Engineer: How does a small binder grip a patch of greasy side chains bordered by charges and exposed backbone? That is the problem on this ATP-binding cassette domain-containing protein from an unclassified Spiroplasma.

The target sequence is: MKINMNKKISDFFQININDLEISENEIIGVMGANGSGKTTFLRLLSNNFKSSKNVKVDQNYSYCILQQISDFGLVKLVDLVIMFNNLNKKNIDINKFFDNYDLLPFKEAYFIKLSPGQQQRFKFMLIQLFKTDILILDETFNFLDSAWKNKLLNDIKEIKNNYKNLFIIDHDLEKIKQICNRIICFKNGEIVIDSKDVNSINQIDIDNILVK

The starting minibinder is: MTKEERDELYIKTLIHAAVMVPNDPELDKRVKKFLKKEGIAEKTVEDARKEINRRLAEKRGLPNLDELN

Structure prediction before any mutation:
């Protein structure tokens, strides 16, 4: 897909991306400092804002996004899974699905009562109930211990071929190199690194962008 | 569970579905059909996206994308 995005965000911040080409099977690590435009870029790309003639994409893809902010309130985990399973016309083994994520004992628990790590695992469960062209993972490894980070890393490697493209926002260059075949880095609303040779990118290259 | 509690549950669930899969007309059709079947006040996928964009902007200090134009 080809992306042109020239969108004013505030009086002091604008996204400027010209002729960004993304081929099928690219798994793209997205890096940059907070406020660099990386999250705003993916939000604009996935939401396809009609009022924005400044956001042009030549493909009409569907997107699934793992969001950091979720408030299911006083909703039981099993009720969420049943609703999404029915909404998306899936037929899953509910107990086996929960067991795969060590959440079977918490099936009847309220989402708000889960630990942050349990909430993060449950959100990753939910994205698997949708079928879309593109998957966007926004800080998927937050709140997880090393064992669960490695499990989700392996799960991502297994599912990545189900999508035309994957976008991963993370600050851990090592994890990005294990999953991604392209790295893009944002600074001041612009792409300042775009490399299909992920192994050539060093932590020093990333640190120089984050500081300057 | 009261009808109001059930309706709140379904509305919150549909808001999160809309946030996870934005801009999908087939999902929007299924959401509307589901709301009618359950007899609850209709919420659109678009309303759900606007609310989540507002919450993201608030919590993360990000721009609310629906207010840019």

Analyst: It must cover the nonpolar surface without stranding polar groups. All structures and binding changes here are computed predictions, not measurements.

Engineer: The first trial is L14V+L27M. Both leucines, in binder helices 1 and 2, rest on target Leu87. Verdict?

Analyst: Neutral, by prediction, so the start remains the baseline. Val14 has no steady contact, while Met27 reaches target Phe130, perhaps compensating.

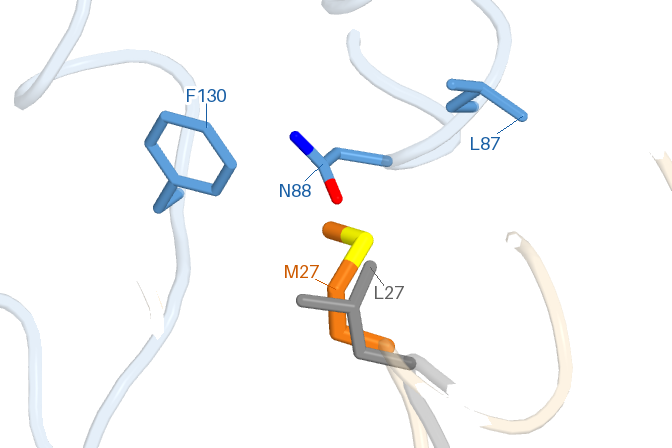
L27M near target Leu87 and Phe130, with the old side chain gray, the new one orange and target residues blue. Only one of the repeated predictions is pictured each time, with dashes for its possible hydrogen bonds; only those that persist from model to model count as bonds in the text.

Engineer: Explain what R60Q+L68W does. Arg60, in helix 3, forms a salt bridge with target Asp138; Leu68, in the tail, touches target Lys7 and Ile9.

Analyst: Predicted binding is about unchanged. Gln60 loses the bridge, and Trp68 lies against target Lys7 and Leu44. The bridge may be dispensable, or its loss offset.

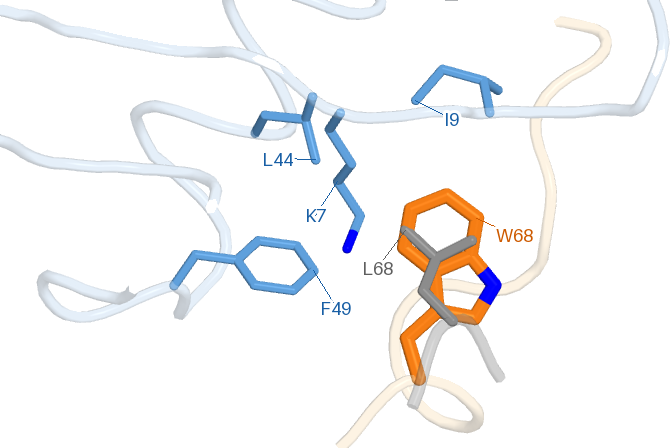
L68W near target Lys7 and Leu44, with the old binder overlaid on the new pose.

Engineer: Does L9F+N23Q leave binding unchanged? Leu9, in helix 1, contacts target Val75 and Met83; loop residue Asn23 grazes target Asn47 and its neighbors.

Analyst: No, predicted binding falls. The variant has no reliable pose, so contacts cannot explain why.

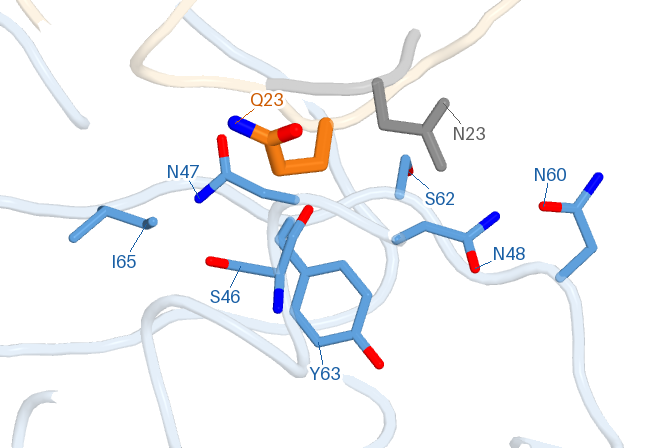
N23Q near target Ser46, Asn47 and Asn48, with the variant overlaid on the earlier pose.

Engineer: Would T13L+N64D hold more firmly? Thr13, in helix 1, meets target Leu80, Met83 and Phe84; tail residue Asn64 has no stable contact.

Analyst: Yes, far more firmly in the prediction, and this becomes the baseline. Leu13 sits against target Asp79, Leu80 and Met83, and binder Met20 gains target Phe72. Asp64 stays free. Leucine plausibly suits this greasy patch better than threonine's hydroxyl, though neither change is tested alone.

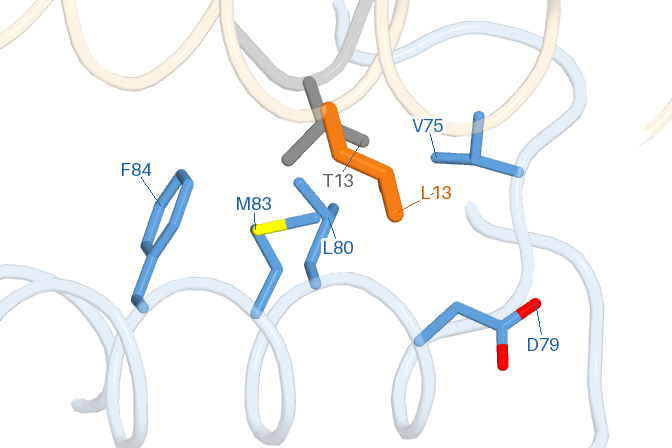
T13L beside target Asp79, Leu80 and Met83.

Engineer: Your verdict on A18K? Ala18, in helix 1, makes no lasting target contact.

Analyst: Beneficial, as modelled, and it joins the baseline. Lys18 makes none either. The binder's tail gains contacts with target Asn47 and Lys7 while others disappear elsewhere, so the effect seems indirect.

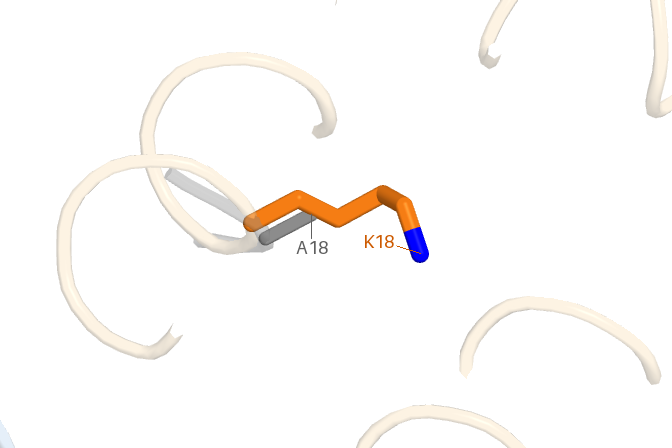
A18K, with no target residue close enough to draw.

Engineer: What does D24S+P63Y do? Both are loop positions. Asp24 touches target Ser62; Pro63 rests on target Ile9, its backbone hydrogen-bonding to target Arg43.

Analyst: It impairs predicted binding. Both replacements barely reach the target, and the Arg43 bond and other tail contacts vanish. Tyrosine may fit this loop poorly, but Ser24 could also contribute.

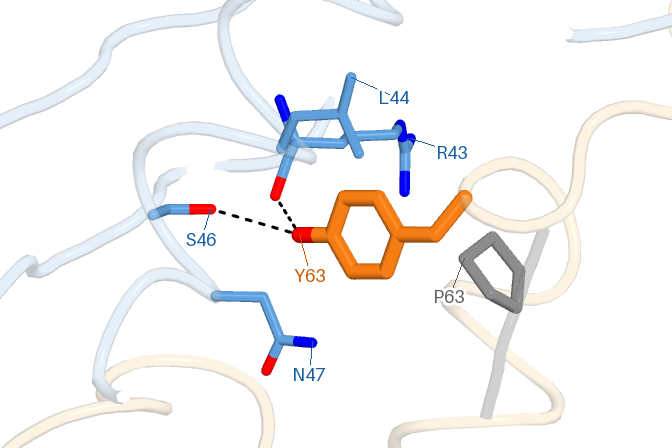
P63Y near target Arg43 and Leu44, with the old binder overlaid on the new pose.

Engineer: Is binding unchanged with Y10R+R60K? Tyr10, in helix 1, covers target Met83; Arg60 contacts target Ile69 and Asp138.

Analyst: No, predicted binding drops sharply. Arg10 still meets Met83, and Lys60 keeps the bridge but loses Ile69. I suspect the charge replacing an aromatic ring beside methionine, although the pair leaves that unproven.

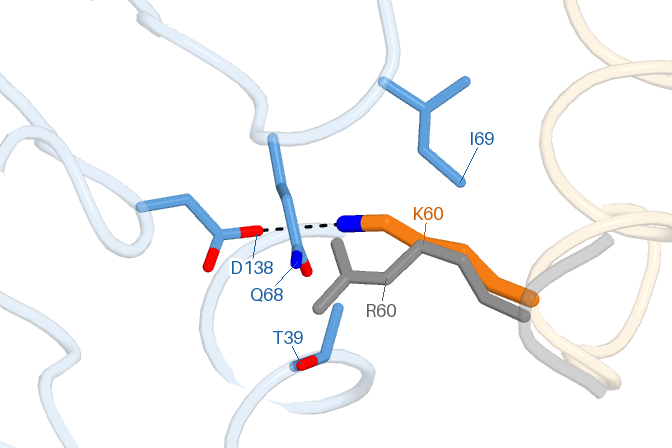
R60K beside target Ile69 and Asp138.

Engineer: Would T44S tighten the hold? Thr44, in helix 3, has no steady target contact.

Analyst: No, the expected hold is about the same. Ser44 also stays clear, so the lost methyl probably matters little.

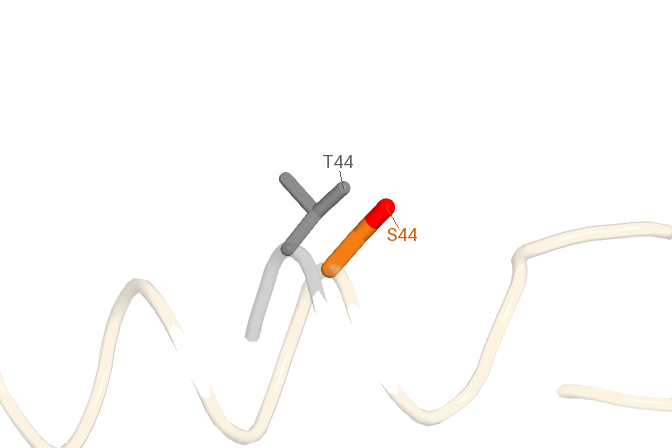
T44S, with no target residue near enough to show.

Engineer: And the verdict on I15A+D24N? Ile15, in helix 1, has no regular target partner; Asp24 touches target Ser62.

Analyst: Beneficial in the prediction, and both enter the baseline. Ala15 stays free and Asn24 only brushes Ser62. Binder Arg30 regains a hydrogen bond to target Leu87's backbone, but the contacts offer no clear explanation.

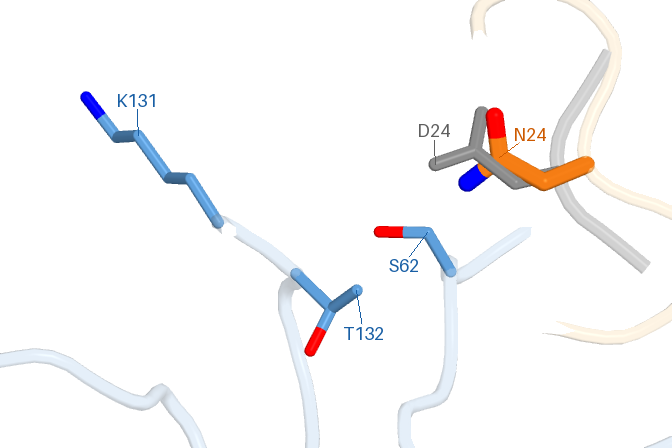
D24N near target Ser62, Lys131 and Thr132.

Engineer: Explain the effect of R60M+L68A. Arg60 meets target Ile69 and Asp138; Leu68 lies against target Lys7, Ile9 and Phe49.

Analyst: Computed binding stays about level. Met60 contacts target Arg43, Gln67 and Ile69, while Ala68 barely reaches Lys7. Neither the bridge nor a bulky residue 68 appears essential.

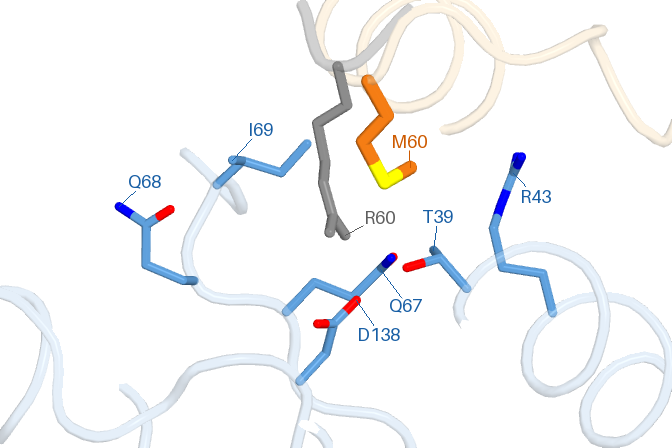
R60M among target Arg43, Gln67, Ile69 and Asp138.

Engineer: Does H16R+A57G leave things as they are? His16, in helix 1, rests on target Phe72; Ala57, in helix 3, skims target Arg43.

Analyst: No, modelled binding declines. Arg16 keeps Phe72 and adds target Leu80, plus a salt bridge and hydrogen bond to target Asp71; Gly57 still skims Arg43. Glycine may loosen the helix, or desolvating arginine may cost more than the bridge repays.

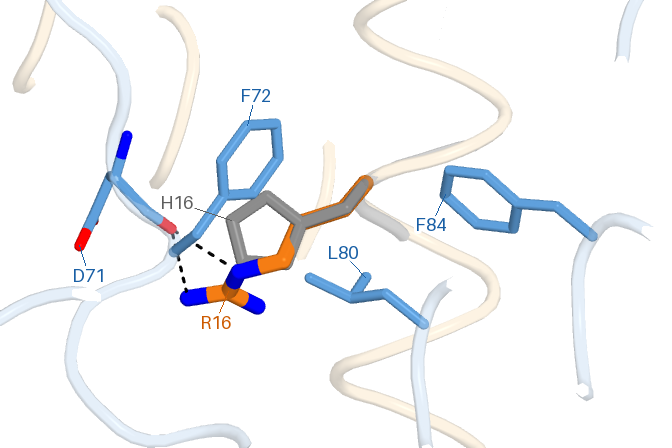
H16R beside target Asp71, Phe72 and Leu80.

Engineer: Would L14K+M20H grip harder? Leu14 contacts target Met83 and Leu87. Met20, ending helix 1, nestles among target Phe72, Phe84, Leu126, Ile127 and Phe130, and pairs backbones with target Ile65.

Analyst: No, the predicted grip is far weaker. Lys14 hardly touches its partners. His20 keeps the backbone bond, adds another hydrogen bond to Ile65 and meets target Gln67, but abandons the hydrophobic pocket. Lost nonpolar burial at either or both positions is the likely cause.

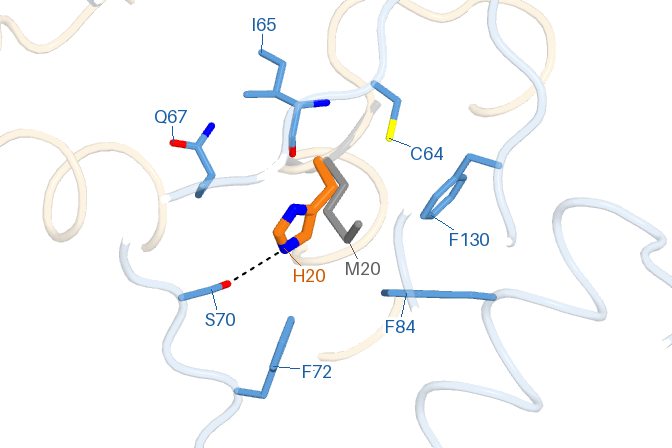
M20H near target Ile65, Gln67, Phe72, Phe84 and Phe130.

Engineer: What is the verdict on L14I+R60Y? Leu14 spans target Met83 and Leu87, and Arg60 spans target Ile69 and Asp138.

Analyst: Neutral, as computed. Ile14 keeps Met83 and Tyr60 keeps Ile69. Retaining some nonpolar contact may suffice at both positions.

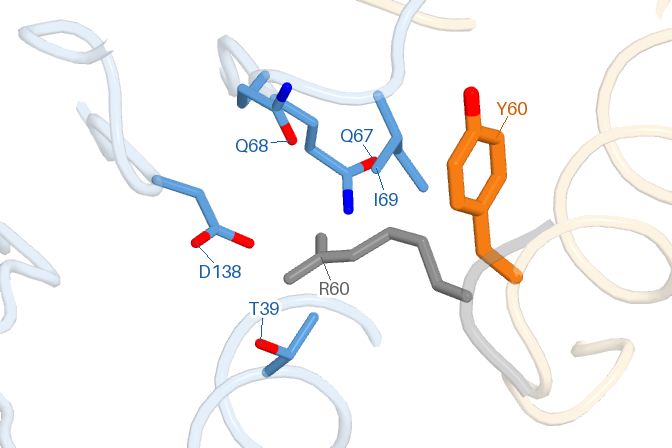
R60Y near target Ile69 and Asp138.

Engineer: What does L9H+P63T do? Leu9 now only grazes target Val75 and Asp79; Pro63 engages target Ile9 and Arg43.

Analyst: It leaves predicted binding about where it was. His9 hydrogen-bonds to Asp79, while Thr63 loses steady contact. New bonds may offset that loss, so proline is apparently not indispensable.

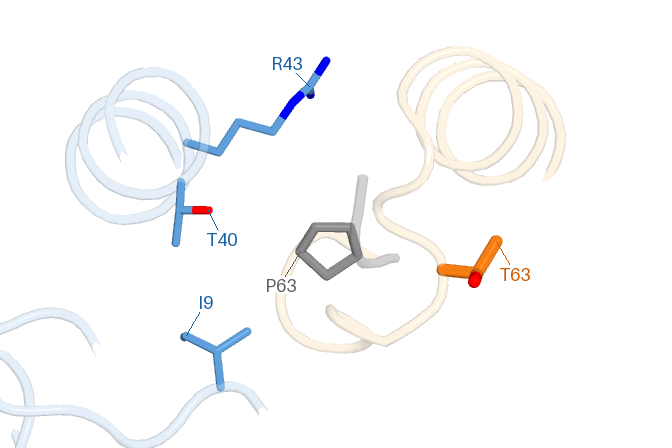
P63T near target Ile9, Thr40 and Arg43.

Engineer: Is binding unchanged by V21W+A57W? Loop residue Val21 touches target Cys64, Phe130 and Thr132; Ala57 barely meets target Arg43.

Analyst: No, it is predicted to fall. Trp21 adds target Phe84 and Leu129, and Trp57 lies on target Thr39 and Arg43. However, binder Met20 loses target Phe72 and Phe84, suggesting the added bulk displaces it.

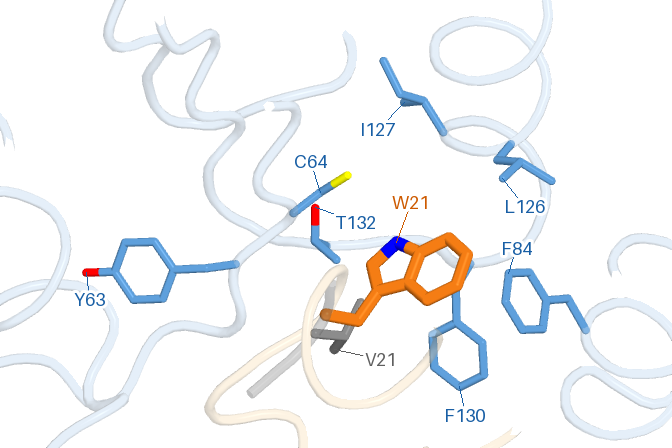
V21W among target Cys64, Phe84, Phe130 and Thr132.

Engineer: Would F34L hold more firmly? Phe34, in helix 2, leans on target Met83.

Analyst: No, about as firmly as before, by prediction. Leu34 keeps that contact, so an aromatic ring seems unnecessary.

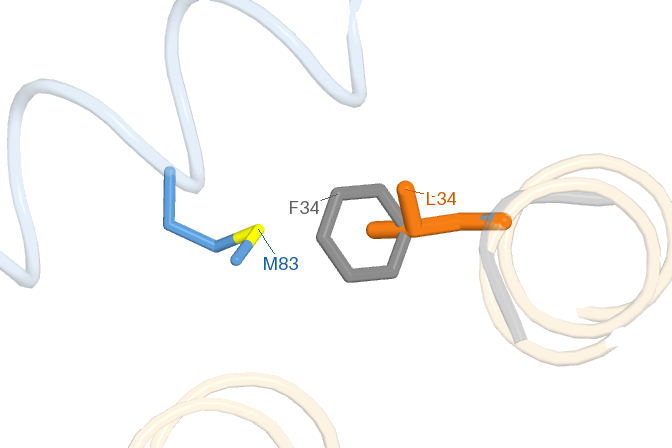
F34L beside target Met83.

Engineer: Which design is best overall?

Analyst: The baseline carrying T13L+I15A+A18K+D24N+N64D, predicted to bind far better than the start, with a confidently modelled interface.

Its sequence is: MTKEERDELYIKLLAHAKVMVPNNPELDKRVKKFLKKEGIAEKTVEDARKEINRRLAEKRGLPDLDELN

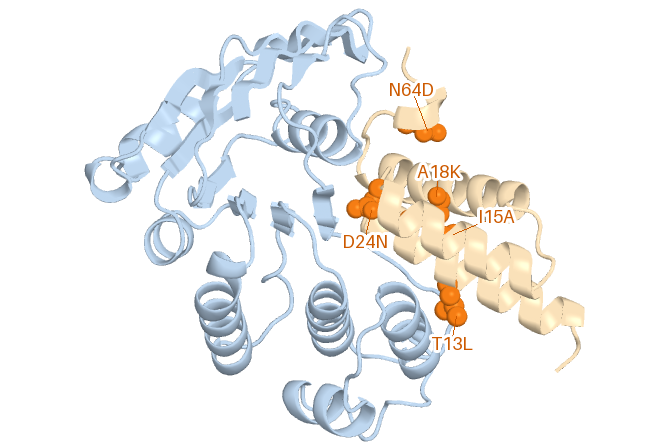
The final complex, with the target pale blue, the binder pale orange and side chains differing from the start as orange spheres.

Engineer: So what does this target want from a binder?

Analyst: The predictions favor a nonpolar face on helix 1: leucine at binder position 13 against target Leu80 and Met83, tyrosine at 10, and an aliphatic residue at 14. They favor Met20 in the aromatic pocket, its backbone paired with target Ile65, and compact Val21 alongside. Binder positions 34, 60 and 68 look more forgiving, and the bridge to target Asp138 seems optional.

They argue against charges at 10 and 14, a polar residue at 20, and bulky rings at 21 or 63, though each warning comes from paired changes. Extra contacts or salt bridges do not by themselves bring better predicted binding.